# Substitutions in a nanobody against a Pseudonocardia CBS domain protein

A tyrosine in a loop was the only aromatic residue at the site, a patch of strands, loops and a little helix that mixed aliphatic, polar and charged side chains. The target was a CBS domain-containing protein from Pseudonocardia, possibly one domain of it, and the binder was a nanobody.

Target sequence: MPPMVESATPADPVKKIMAELVATVGYDESLRSVAQELVADEVGAVVVTSTGEPLGLISERDLVTVEATGGDLDTRQAADVMTTDLVTARREDSIESVGRLMLDAGVRHIVIKDGDDMVGLVSMRDVLAVLLEPPVSA

Starting nanobody: EVQLQASGGGLVQAGGSLRLSCAASRSSFTFIIMGWYRQAPGKQRELVASILISGRADYPDSVKGRFAISRDNAENTVYLQMNSLKPEDTAVYYCNTKALFGLEFWGQGTQVTVSS

Co-folded model of the target and the binder:
């Protein structure tokens, strides 16, 4: 098998590992649809949209919170629970700094923005994969 | 720049009704939350009603059952129907909108005065 991996390093810009094609749900969809999308796409978060425009983010943890506080996944809509004041970084920020931001802010996903646009999404798993890859250099 | 134009305030007797409206200027922003706040002299601004793009509304106990918020997403306009008005509802009422990334916009306010 040929080598399939071009390794990123913690100093590399986060754009090297960010997901540009992200799972989405419409703002008026039920939280059950959100859960189904998370499972189907095997992701920890989905972007909530209106006619393709991103409005916010819903994570697995957000769904757990809804259940824990007595919410009903069939009657609540994505817009009702999505996070809109997102923790963000720029595409040129280092992977390591994005990982630090996740820890400091207590979040598992960072939205990558460019001006007023959401251009990508990075998970804690994505960052961890880079940080645990042993560097060859010193 | 988003500008919010509020109207509909005025003087009304206790027990009466008023309807406020607030239109946002045309912009590329989708307003995820629209709402109304009020501030009486010497008091902190307080939330009166908020409404999500989905139509889900929320109210503090002080106005629940008396006030109703609605929105017209196509016209970027939010409304507040205020019924059973009390003198303690006297305040300047401000409309507010929120977009992605915590972007927030405020109107100049409209005076509501409820006489006994």

The structures and every effect on binding came from computational prediction, and none was measured. Residues are numbered sequentially along each chain, without an antibody scheme. Each round modified the best design so far, called the reference. The first reference, the starting nanobody, could not be placed reliably on the target.

## Round 1: I53F

I53F, in CDR2, reduced predicted binding. A branched aliphatic side chain became a larger aromatic one, but neither version docked convincingly, so contacts could not explain the loss.

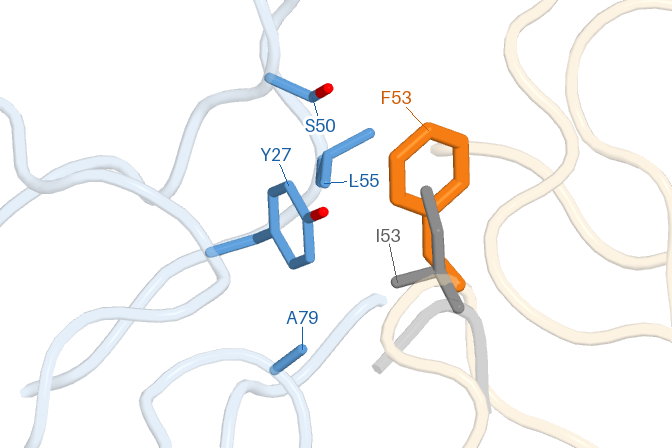
I53F near target Y27, L55 and A79, with the old side chain gray, the new one orange and target residues blue. Throughout, dashed lines are the polar contacts of just the one model drawn; the description keeps to bonds found in a majority of the models.

## Round 2: L52R

L52R was predicted to be harmful. It put a long, positive side chain at a hydrophobic CDR2 position, and the nanobody's placement remained uncertain.

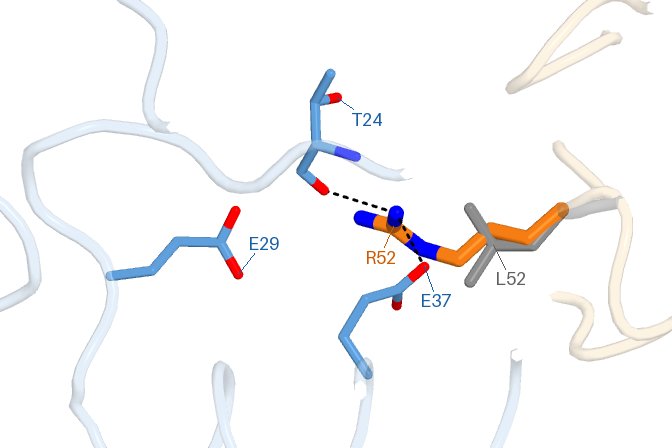
L52R near target T24, E29 and E37, with the old binder laid onto the new pose.

## Round 3: S54A

S54A was predicted to impair binding. Removing this CDR2 hydroxyl removed a possible hydrogen bonding group, although no partner could be assigned at this stage.

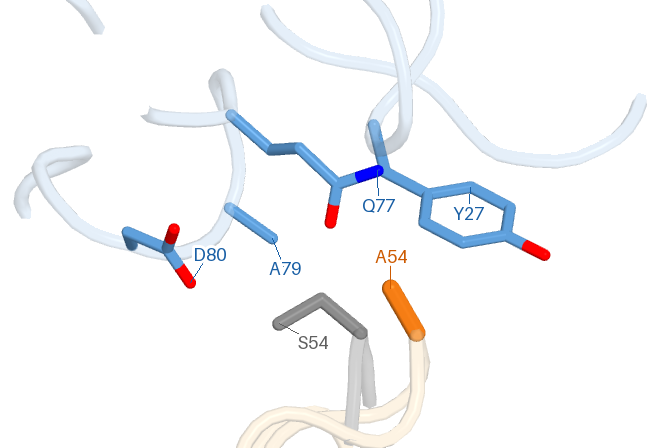
S54A with target Y27, Q77, A79 and D80.

## Round 4: L52R and L100A

Pairing L52R with L100A in CDR3 reduced predicted binding. Two leucines were lost and no dependable interface emerged. Since L52R was unfavorable alone, the alanine's share was unclear.

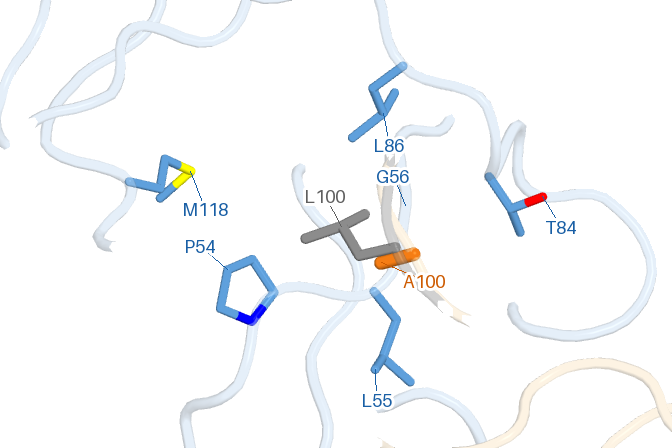
L100A with target P54, L55, L86 and M118.

## Round 5: I32K and S54Y

I32K and S54Y together were predicted to be harmful. CDR1 gained a charge and CDR2 a bulky ring, but the docking stayed unresolved and neither could be blamed individually.

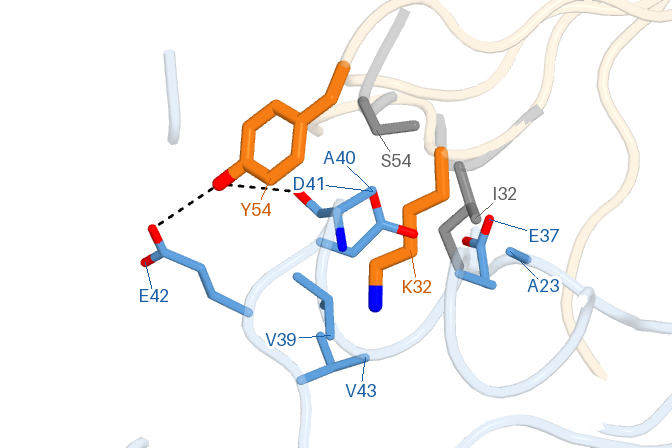
S54Y and I32K near target E37, D41 and E42, with the old binder laid onto the new pose.

## Round 6: T30V

T30V, in CDR1, improved predicted binding and became the reference. The nanobody now took a credible position, with V30 against the target's strand residues E53 and L55. Valine resembles threonine with a methyl in place of the hydroxyl, which probably suited the leucine and the nonpolar stem of the glutamate.

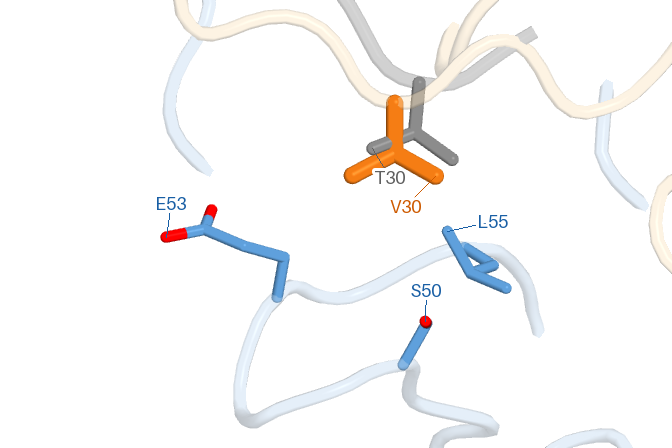
T30V with target S50, E53 and L55.

## Round 7: F101S

F101S, in CDR3, sharply reduced predicted binding. The phenylalanine had lain against target L86, T88, V111, K113, D116, D117 and M118, with a hydrogen bond joining its backbone to that of T84. With serine the placement became unreliable, plausibly because so small and polar a group could not cover that broad surface.

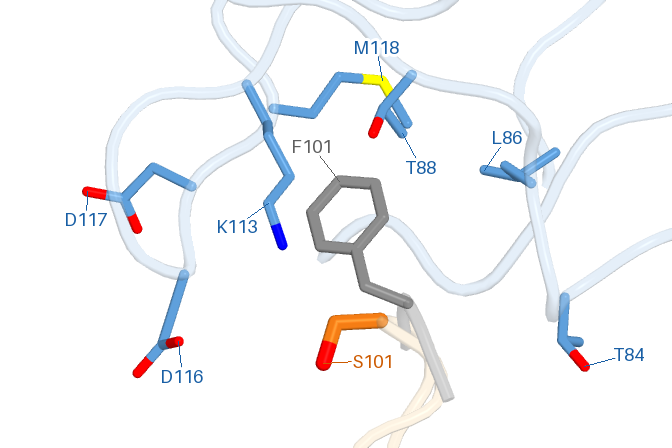
F101S laid onto the earlier pose, with target T84, L86, K113 and M118.

## Round 8: I53V

I53V was predicted to impair binding severely. The isoleucine had rested on target Y27 and L55, whereas the valine variant had no trustworthy docking. That one carbon mattered so much suggested that the full reach of isoleucine was needed.

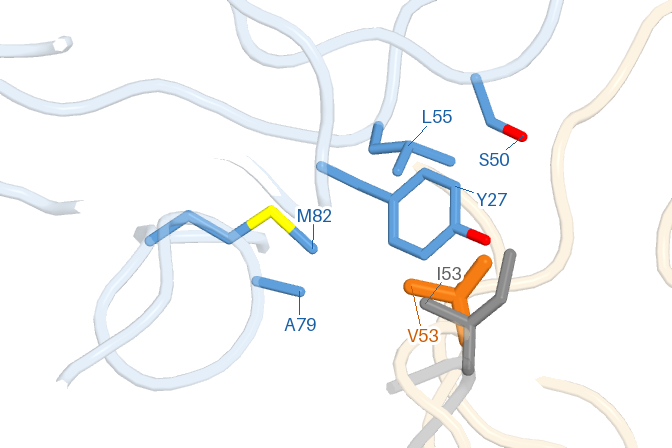
I53V with target Y27, L55, A79 and M82.

## Round 9: L103F

With L103F in CDR3, predicted binding was reduced. The leucine had leaned on target D116, and the variant lost its defined position. A rigid ring may have fitted poorly beside this acidic loop.

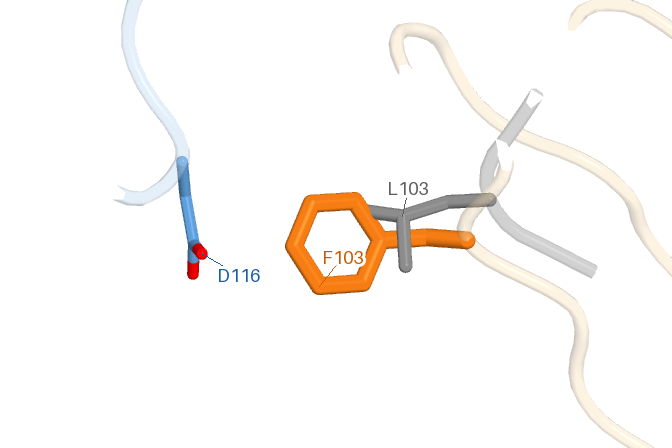
L103F beside target D116.

## Round 10: G102N

G102N, in CDR3, was predicted to be helpful and was carried forward. Glycine had made no consistent contact, while asparagine formed a hydrogen bond to target D85. An amide is a natural donor to a carboxylate, and this may have outweighed the loss of contact between binder L103 and target D116.

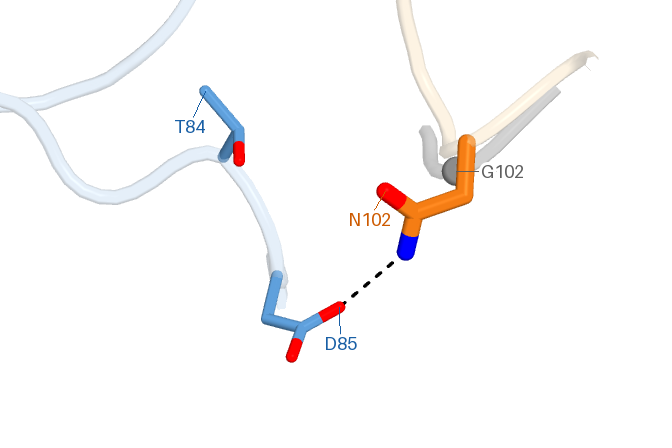
G102N with target T84 and D85.

## Round 11: I53R and F101Y

Combining I53R with F101Y greatly reduced predicted binding and left the docking uncertain. Arginine brought charge to the position that had met target Y27 and L55, and tyrosine added a hydroxyl to the ring beside target L86, V111 and M118. Either could have disturbed a largely nonpolar contact.

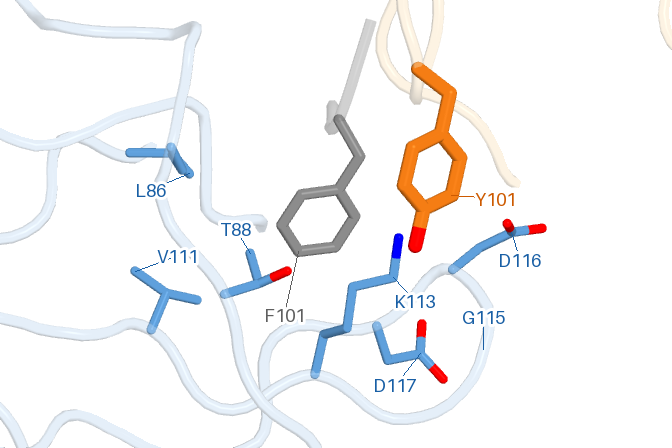
F101Y laid onto the earlier pose, with target L86, T88, V111 and K113.

## Round 12: V30H

V30H was predicted to be very harmful. Valine had fitted against target E53 and L55, but histidine gave no reliable complex. Like the original threonine it is more polar than valine, consistent with a preference here for a compact hydrophobic group.

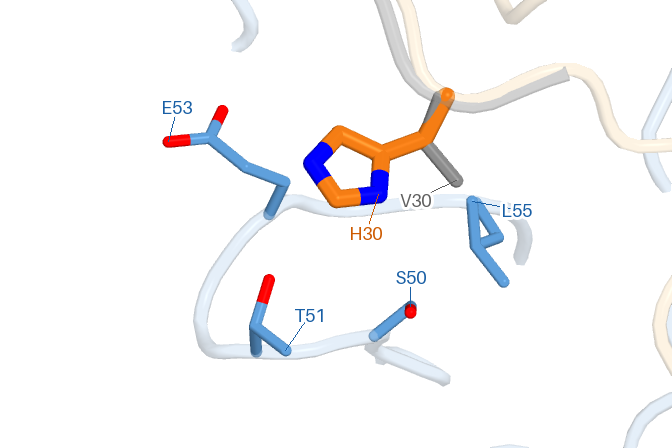
V30H with target S50, T51, E53 and L55.

## Round 13: L100V

L100V strongly reduced predicted binding. Leucine had spanned target P54 and L55, but the shorter valine reached only L55. Binder R56 also lost target D80 and binder F101 lost target D117, while binder I32 gained target M82, so the shortening seemed to shift the wider interface.

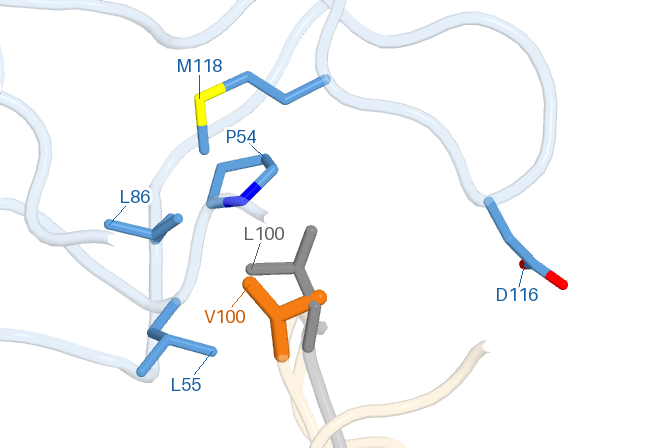
L100V with target P54, L55, L86 and M118.

## Round 14: F29R and R56L

F29R and R56L together were predicted to improve binding, and both entered the reference. In CDR1, F29 had lain against target D116, and arginine turned that contact into a salt bridge. In CDR2, R56 had touched target D80 but sat near the like charge of target R76; leucine kept the contact without the charge. Binder V30 also gained target S50. Better charge matching was a plausible cause, though neither substitution was tested alone.

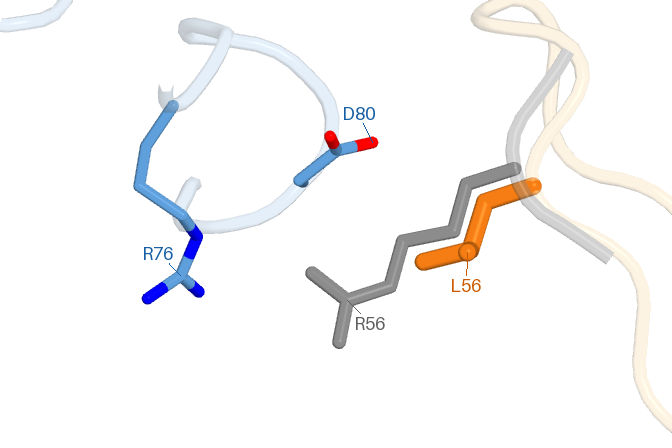
R56L with target R76 and D80.

## Round 15: R29Q and I53P

R29Q with I53P was predicted to impair binding heavily, and no credible placement remained. Glutamine could not keep the salt bridge to target D116, while proline constrained the backbone and removed the side chain that had reached target Y27 and L55. Their effects could not be separated.

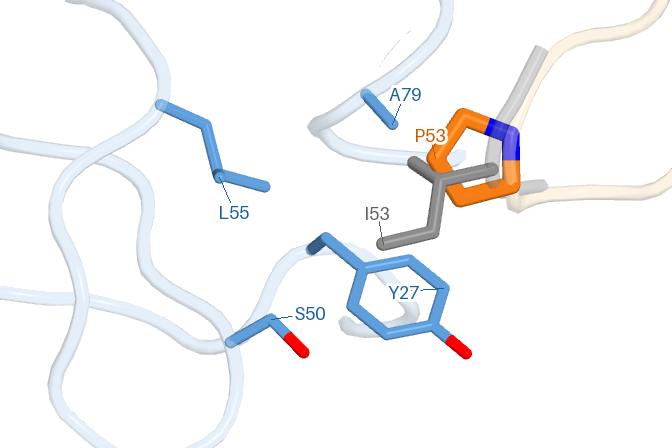
I53P laid onto the earlier pose, with target Y27, S50, L55 and A79.

## Round 16: L52A

L52A reduced predicted binding. Leucine had only grazed the target's helical A79 and D80, and alanine made no lasting contact. Binder F101 also lost target L86, hinting that L52 helped support the binding loops.

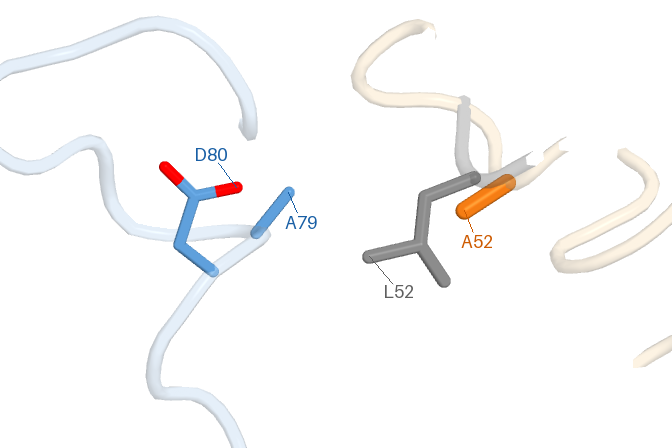
L52A with target A79 and D80.

## Round 17: I32P and N102K

The pair I32P and N102K was predicted to be harmful. Proline kept the isoleucine's contact with target T84 but lost L55. N102 only brushed target T84 and D85 in this reference, whereas lysine lay against D85 and formed a salt bridge. Binder L100 gained target T84 and L86, and binder F101 traded its L86 contact for a backbone hydrogen bond to T84. The lost packing or proline's rigidity may have outweighed the gains, but neither substitution was isolated.

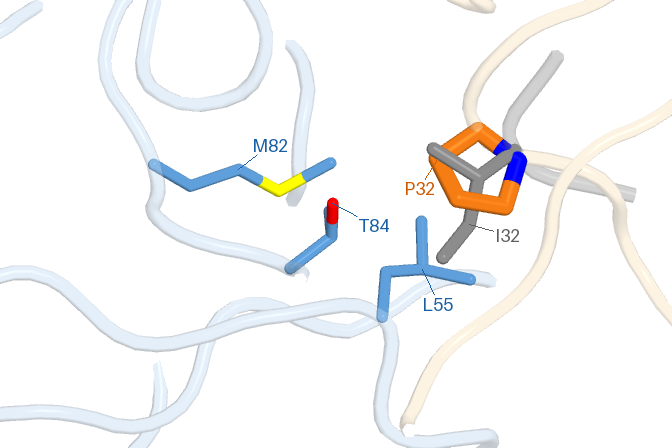
I32P with target L55, M82 and T84.

## Round 18: I32V

I32V was predicted to impair binding. Valine retained target L55 and T84 and added M82. Binder F101 gained the backbone hydrogen bond to target T84, and binder N102 settled against target D85. These added contacts did not explain the decline.

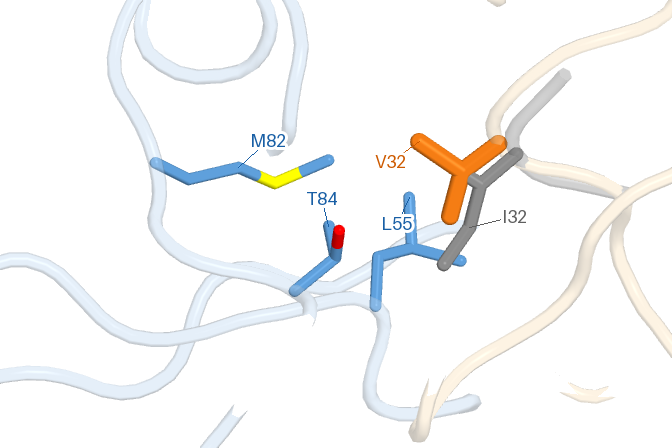
I32V with target L55, M82 and T84.

## The final design: F29R, T30V, R56L and G102N

The best design was the reference from round 14. Its predicted binding was greatly improved over the start, although confidence in the modelled interface was only moderate.

Final sequence: EVQLQASGGGLVQAGGSLRLSCAASRSSRVFIIMGWYRQAPGKQRELVASILISGLADYPDSVKGRFAISRDNAENTVYLQMNSLKPEDTAVYYCNTKALFNLEFWGQGTQVTVSS

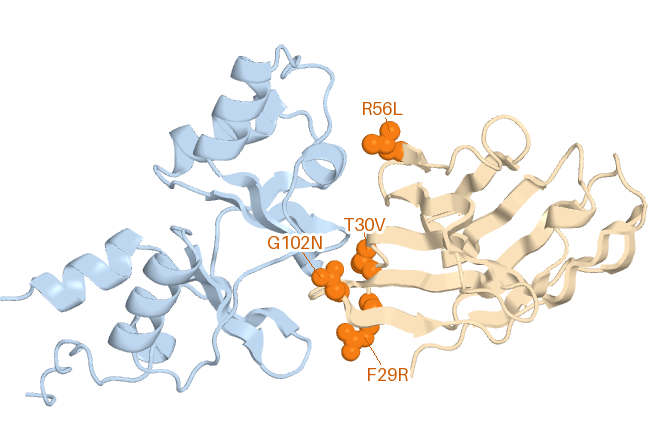
The final complex, with the target pale blue, the binder pale orange and side chains that differ from the start as orange spheres.

## What this target wanted from a binder

The predictions favored aliphatic side chains around target L55, supplied by binder V30, I32, I53 and L100. Position 30 did best with compact valine, while the other three did worse when shortened to it. Binder F101 covered a second surface, including target L86, V111 and M118, where a large nonpolar ring was preferred.

Around these contacts, the predictions favored complementing the target's aspartates. Binder R29 paired with D116, which binder L103 again touched in the final model, and binder S54 hydrogen bonded to D80. Asparagine was preferred to glycine at binder position 102, though its bond to target D85 did not persist. Neutral binder L56, favored jointly with R29, avoided a positive charge near target R76.

The changes predicted to be worth avoiding were trimming the binder's hydrophobic residues, even the lightly engaged L52, placing polar groups at 30 or 101, and putting phenylalanine at 103. Extra contacts alone did not guarantee improved predicted binding.